# Nanobody variants against a bacterial nucleotidyltransferase domain-containing protein

A glutamate projects from a helix of the target, a bacterial nucleotidyltransferase domain-containing protein, and meets three consecutive CDR2 residues of the starting nanobody. Leucines and a glycine form a nonpolar surface beside it. All structures and outcomes here are computed, and none comes from an assay.

Target sequence: MRPYIEAYRRRIRGARVSRRQRAELARELALGCAQKLADEFGATRVYLCGSLAEGRFRLTSDIDLAVEGLAPEKFFKASAAIARFARDFDVDLIPFETYKYQAEILEKGQILYECNREQSVAPAQCCPKKRAGEVE

Starting nanobody: QVQLVESGGGLVQPGGSLRLSCAASGFTIDYTIMYWVRQAPGKGPEWLSHMFSYNGYEKYTDSVKGRFTISRDNAKNTLYLQMNSLKPDDTAVYYCVAQRASYGLETYWGQGTQVTVSS

Numbering is sequential along each chain and follows no antibody scheme. Each variant is compared with the working design, initially the starting nanobody.

## 1. Positions 31 and 53

Once glutamate stands in place of Tyr31 and threonine in place of Ser53, the binder is predicted to bind more loosely. Tyr31 rests against target Glu24 and Leu25, while Ser53 hydrogen bonds to target Glu28. The variant has no reliable pose. Charge repulsion is plausible, but the two swaps cannot be separated.

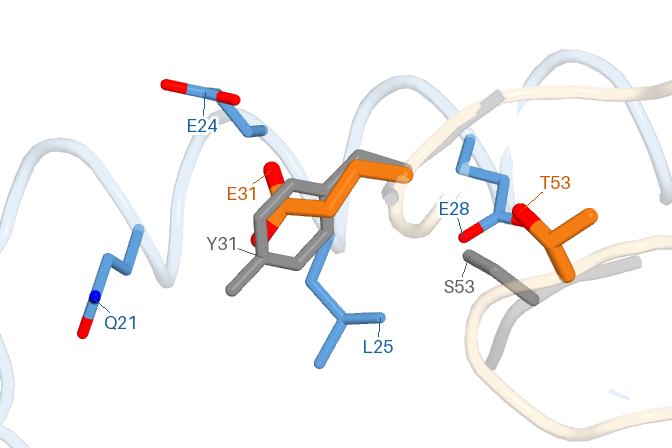
Glutamate in place of Tyr31 and threonine in place of Ser53 are overlaid on the earlier pose, with old side chains gray, new ones orange and target Glu24, Leu25 and Glu28 blue. Here and below, any dashes link polar atoms that lie close in one sampled model; the text counts only contacts that most of the models share.

## 2. Position 101

Here aspartate in place of Ala101 is examined, and predicted binding is diminished. This CDR3 alanine touches target Leu31 and makes a backbone hydrogen bond with target Arg27. The variant cannot be placed dependably, perhaps because a carboxylate is costly to bury beside a leucine.

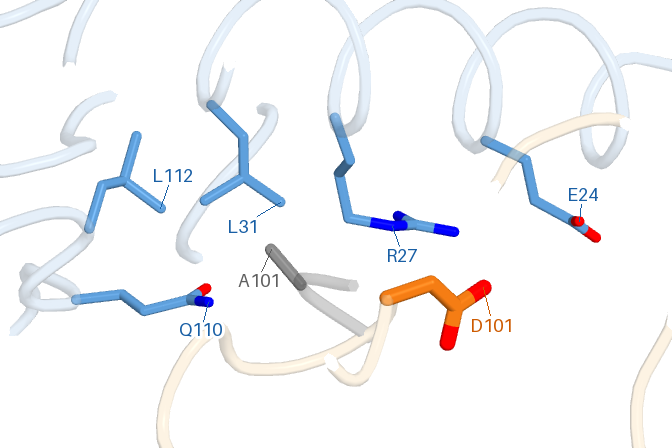
Aspartate in place of Ala101 is overlaid on the earlier pose near target Arg27 and Leu31.

## 3. Positions 54 and 100

In the variant with isoleucine in place of Tyr54 and glutamine in place of Arg100, modelled recognition is poorer. Tyr54 covers target Leu25 and Leu29 and hydrogen bonds to target Asp88, whereas Arg100 only grazes target Leu31. No clear pose emerges. Losing the ring and its hydroxyl may matter, although neither swap is isolated.

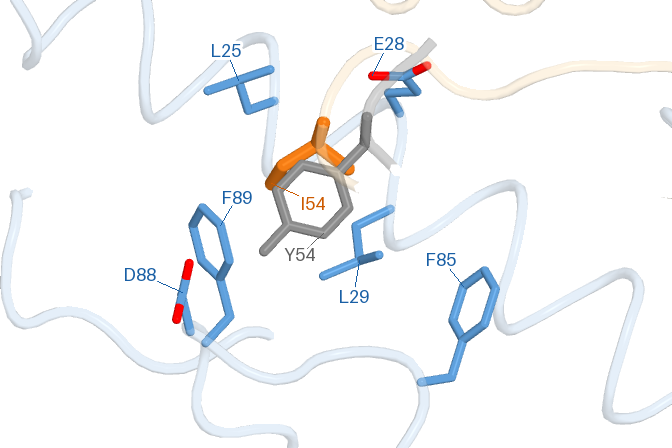
Isoleucine in place of Tyr54 is shown with target Leu25, Leu29 and Asp88.

## 4. Positions 50 and 53

For aspartate in place of His50 and histidine in place of Ser53, the computed binding verdict is unfavorable. His50 has no consistent partner, and Ser53 bonds to target Glu28. The new contacts are uncertain, but an imidazole ring may crowd a spot suited to a small hydroxyl.

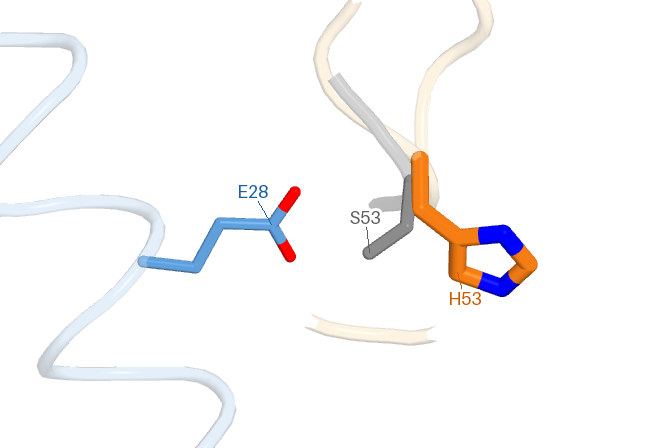
Histidine in place of Ser53 is overlaid on the earlier pose beside target Glu28.

## 5. Positions 33 and 101

With glutamate in place of Ile33 and leucine in place of Ala101, binding would probably be compromised. Both original residues lean on target Leu31, and the variant finds no convincing pose. Added charge, added bulk or both could disrupt this nonpolar contact.

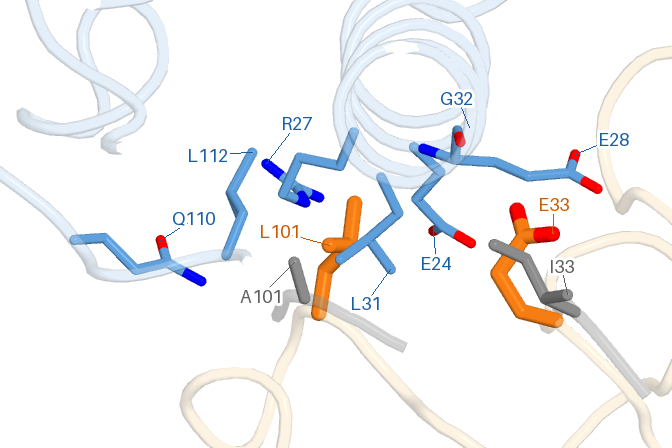
Glutamate in place of Ile33 and leucine in place of Ala101 are overlaid on the earlier pose around target Arg27, Glu28 and Leu31.

## 6. Positions 32 and 53

Once tyrosine stands in place of Thr32 and arginine in place of Ser53, looser binding is predicted. Thr32 brushes target Glu28, the partner of Ser53. Arginine could in principle pair with that acid, yet no trustworthy pose results, suggesting too little room for these larger side chains.

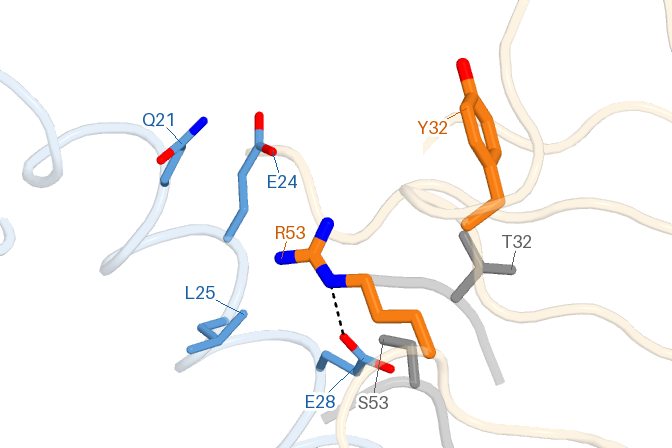
Tyrosine in place of Thr32 and arginine in place of Ser53 appear with target Glu24, Leu25 and Glu28.

## 7. Position 52

Here the swap is arginine in place of Phe52, and it diminishes predicted binding. The phenyl ring lies against target Glu28, Gly32 and Phe85, while the variant's placement is unresolved. Glycine leaves the helix backbone exposed, which probably suits a flat nonpolar ring better than a flexible charged chain.

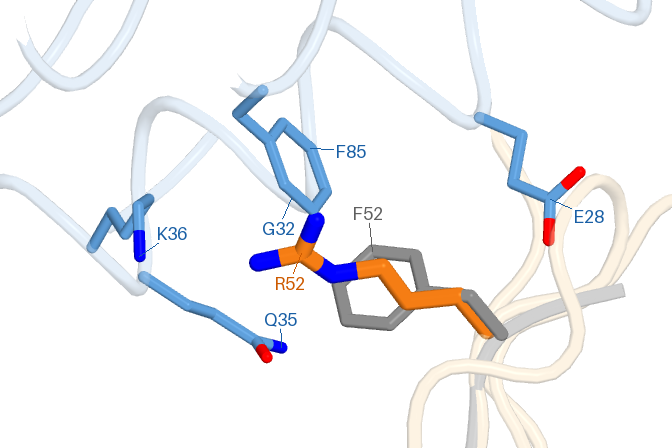
Arginine in place of Phe52 is overlaid on the earlier pose near target Glu28, Gly32 and Phe85.

## 8. Position 108

In the variant with arginine in place of Tyr108, predicted recognition is far better. Neither residue contacts the target consistently, so direct contacts do not explain the gain. The binder shifts, however: Ala101 gains a backbone hydrogen bond with target Gln110, and Leu105 meets Ile111 and Tyr113 on the same target strand. This variant becomes the working design.

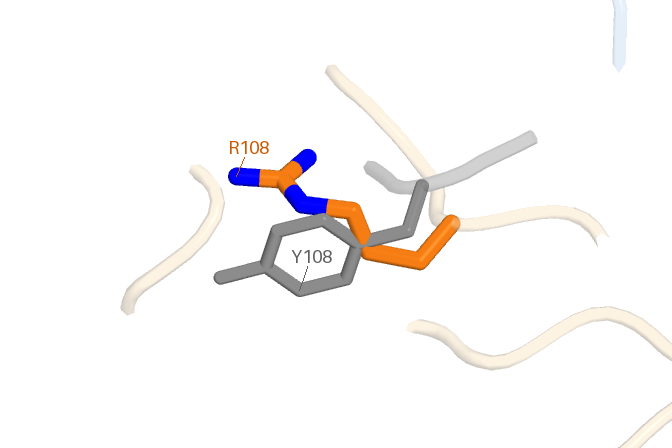
Arginine in place of Tyr108 is shown with no target residue close enough to draw.

## 9. Position 35

For leucine in place of Tyr35, the predicted binding verdict is strongly unfavorable. The binder's tyrosine hydrogen bonds to target Gln35, which a leucine side chain cannot do. The variant lacks a dependable pose, suggesting that this bond or the ring helps seat the binder.

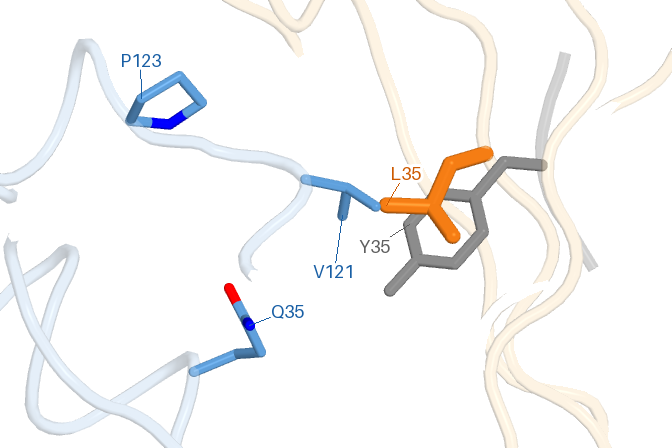
Leucine in place of Tyr35 appears with target Gln35, Val121 and Pro123.

## 10. Position 100

With serine in place of Arg100, binding would probably be weakened. In the working design, Arg100 forms a salt bridge with target Glu24, whereas serine merely skims target Leu31. As the pose moves, binder Ser102 bonds to that glutamate and binder Leu105 leaves target Tyr113. The new hydrogen bond apparently does not repay these losses.

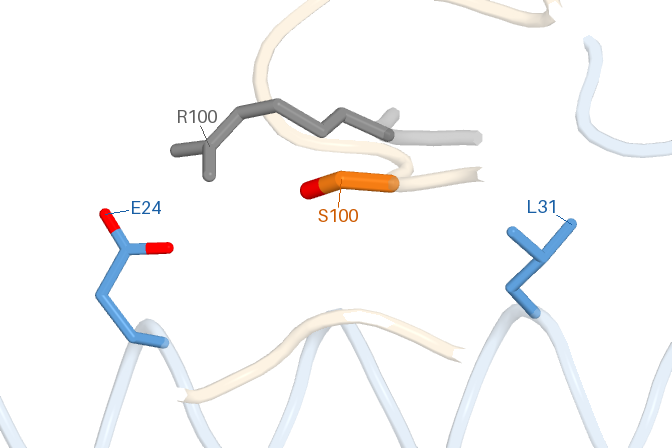
Serine in place of Arg100 appears with target Glu24 and Leu31.

## 11. Position 31

Once aspartate stands in place of Tyr31, the binder is expected to bind much more loosely. The tyrosine spans target Gln21, Glu24 and Leu25, and its replacement yields no reliable pose. As with glutamate earlier, an acid probably sacrifices packing while facing an acidic surface.

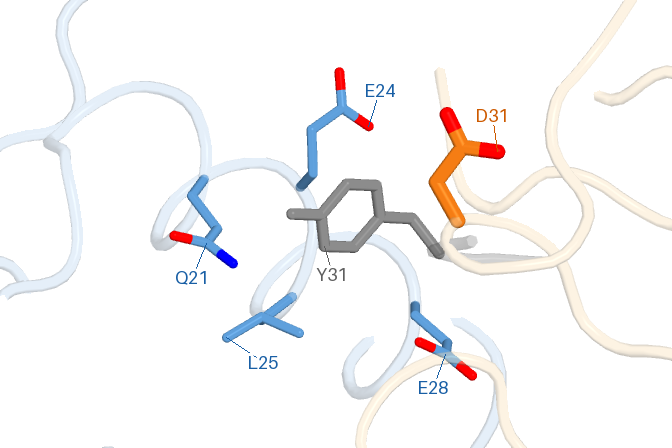
Aspartate in place of Tyr31 is overlaid on the earlier pose near target Gln21, Glu24 and Leu25.

## 12. Positions 52 and 100

Here tyrosine in place of Phe52 and histidine in place of Arg100 are examined. Predicted binding is greatly diminished. Tyr52 keeps target Gly32 and Phe85 but loses Glu28, and His100 only grazes target Leu31, giving up the Glu24 salt bridge. Binder Tyr35 gains contact with target Val121. Either swap could account for the decline.

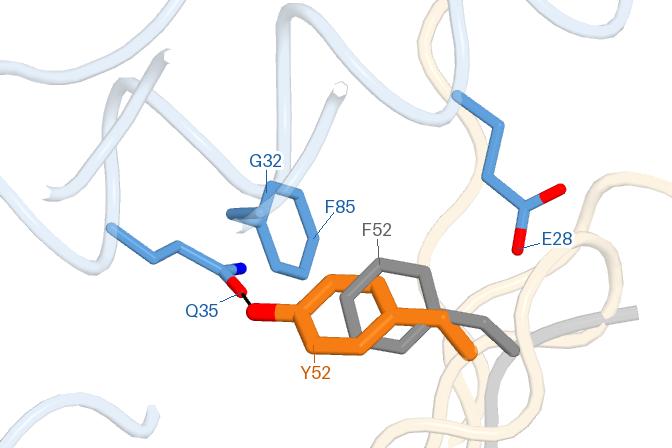
Tyrosine in place of Phe52 appears with target Glu28, Gly32 and Phe85.

## 13. Positions 55 and 99

In the variant with leucine in place of Asn55 and arginine in place of Gln99, modelled recognition is better. Position 55 leaves target Tyr8 for Leu29 and Phe85, a nonpolar patch that should suit leucine. Position 99 trades a hydrogen bond with target Gln35 for one to the target's Leu112 backbone, and lies along target Leu31.

In the shifted pose, binder Ile33 and His50 meet target Gln35, and His50 bonds to target Asp39. Binder Tyr31 loses target Glu24, Phe52 loses target Phe85, and Ser53 loses its backbone bond with target Glu28. Both swaps enter the working design, their separate contributions unknown.

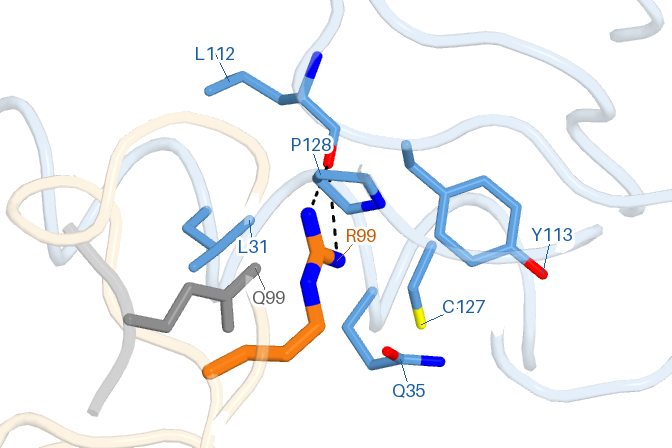
Arginine in place of Gln99 appears with target Leu31, Gln35 and Leu112.

## 14. Position 33

For glutamine in place of Ile33, the computed binding verdict is unfavorable. Isoleucine touches target Leu31 and Gln35; glutamine keeps the former and bonds to the target's Glu28 backbone. The pose shifts, and target Asp39 exchanges its bond with binder His50 for a salt bridge with binder Lys59. Binder Tyr57 and Arg99 lose target Lys36 and Leu31, respectively. A nonpolar residue seems to support the surrounding contacts better.

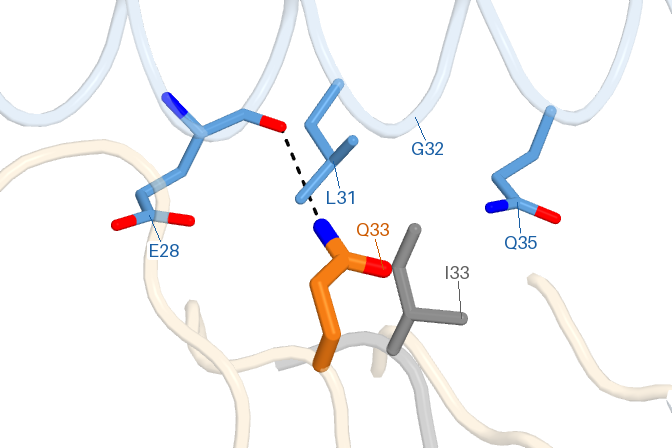
Glutamine in place of Ile33 appears with target Glu28, Leu31 and Gln35.

## 15. Positions 55 and 105

With methionine in place of Leu55 and alanine in place of Leu105, binding would probably be about the same. Methionine retains target Leu29 and Phe85 and adds Ala86. Leu105 by now only brushes target Ile111, and alanine's contacts are similarly faint. The pose adjusts, and binder Arg99 gains a bond to target Gln35. Neither swap is carried forward.

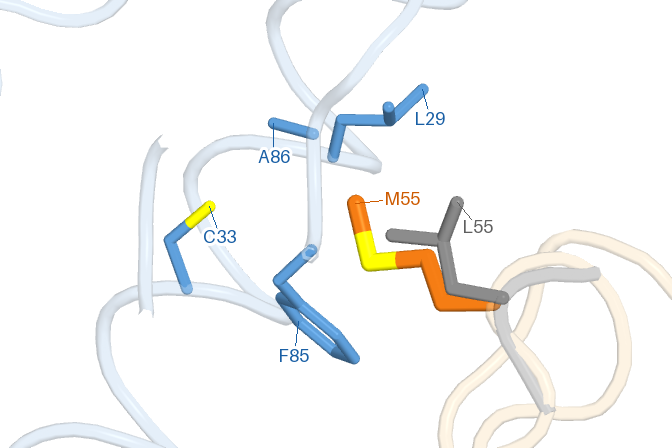
Methionine in place of Leu55 appears with target Leu29, Phe85 and Ala86.

## 16. Positions 106 and 107

Once tryptophan stands in place of Glu106 and histidine in place of Thr107, much looser binding is predicted. Glu106 has no steady partner, Thr107 just reaches target Cys127, and neither replacement holds a contact. The binder moves, bringing Ala101 against target Leu31. These contacts do not explain the large loss.

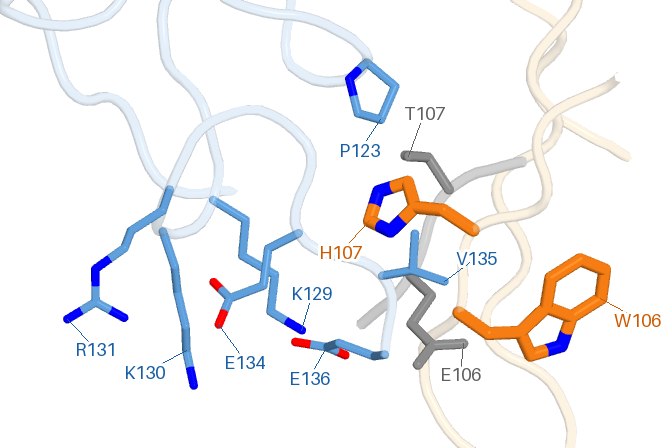
Tryptophan in place of Glu106 and histidine in place of Thr107 appear with target Lys129, Lys130 and Arg131.

## 17. Positions 33 and 107

Here leucine in place of Ile33 and serine in place of Thr107 are examined, and predicted binding is enhanced. Leucine preserves the contacts with target Leu31 and Gln35. Where threonine grazes target Cys127, serine bonds to the target's Lys129 backbone through both its own backbone and its hydroxyl. In the shifted pose, binder Tyr35 and Val97 meet target Pro128, and Leu55 reaches target Gly32. The smaller serine may let the target loop approach, though neither swap is tested alone. Both join the working design.

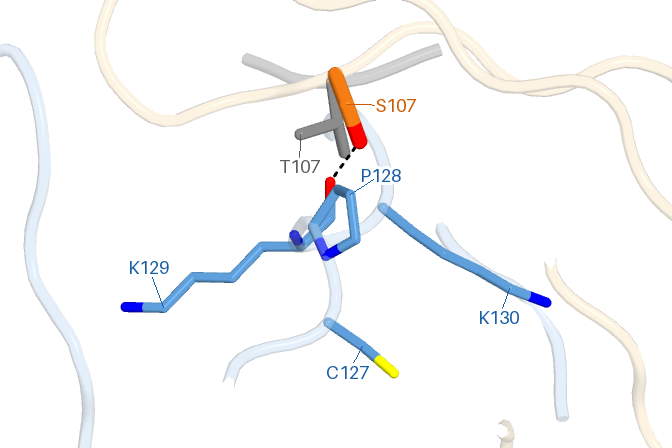
Serine in place of Thr107 appears with target Cys127, Pro128 and Lys129.

## 18. Positions 52 and 102

In the variant with tryptophan in place of Phe52 and threonine in place of Ser102, predicted recognition is far poorer. Tryptophan keeps target Glu28, Leu29 and Gly32 and adds Phe85, while position 102 loses a faint touch on target Glu28. Binder Leu33 parts from target Leu31, and Leu55 from target Leu29 and Gly32. The larger ring may displace its neighbors, although threonine could also contribute.

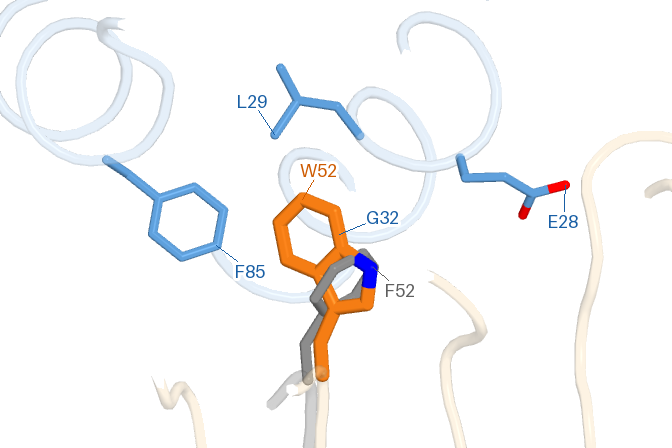
Tryptophan in place of Phe52 appears with target Glu28, Leu29, Gly32 and Phe85.

## What the target wants

The best design is variant 17, which carries Leu33, Leu55, Arg99, Ser107 and Arg108. It is predicted to bind far better than the start, with a confidently modelled interface.

Final nanobody: QVQLVESGGGLVQPGGSLRLSCAASGFTIDYTLMYWVRQAPGKGPEWLSHMFSYLGYEKYTDSVKGRFTISRDNAKNTLYLQMNSLKPDDTAVYYCVARRASYGLESRWGQGTQVTVSS

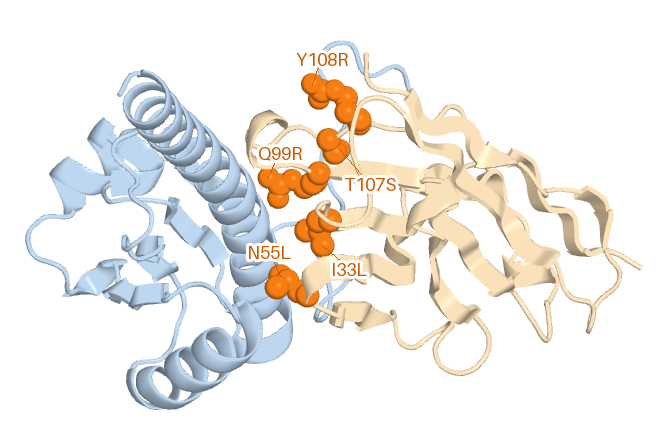
The final complex shows the target in pale blue and the binder in pale orange, with side chains that differ from the start as orange spheres.

Along the target helix, the predictions favor fitted aromatic and nonpolar side chains: binder Tyr31 on target Leu25, Leu33 on target Leu31, and Phe52 and Leu55 over target Leu29 and Gly32. Polar groups border this core. Binder Tyr35 bonds to target Gln35, His50 and Tyr57 to target Asp39, and Tyr54 to target Asp88. Binder Arg100 and Lys59 supply positive charges for target Glu28 and Glu40, respectively.

The predictions also favor a CDR3 that reaches the target's strand and terminal loop, with Arg99 bonding to target Leu112, a small Ala101 to target Gln110 and Ser107 to target Lys129. Binder Arg108, which ends up against target Arg131, is the only swap shown to help on its own, apparently indirectly.

They disfavor acids at binder positions 31 and 101, polar residues at 33, arginine at 52, and giving up Tyr35 or Arg100. Larger residues at 52, 53, 106 and 107 also look unpromising, though that evidence comes from paired swaps.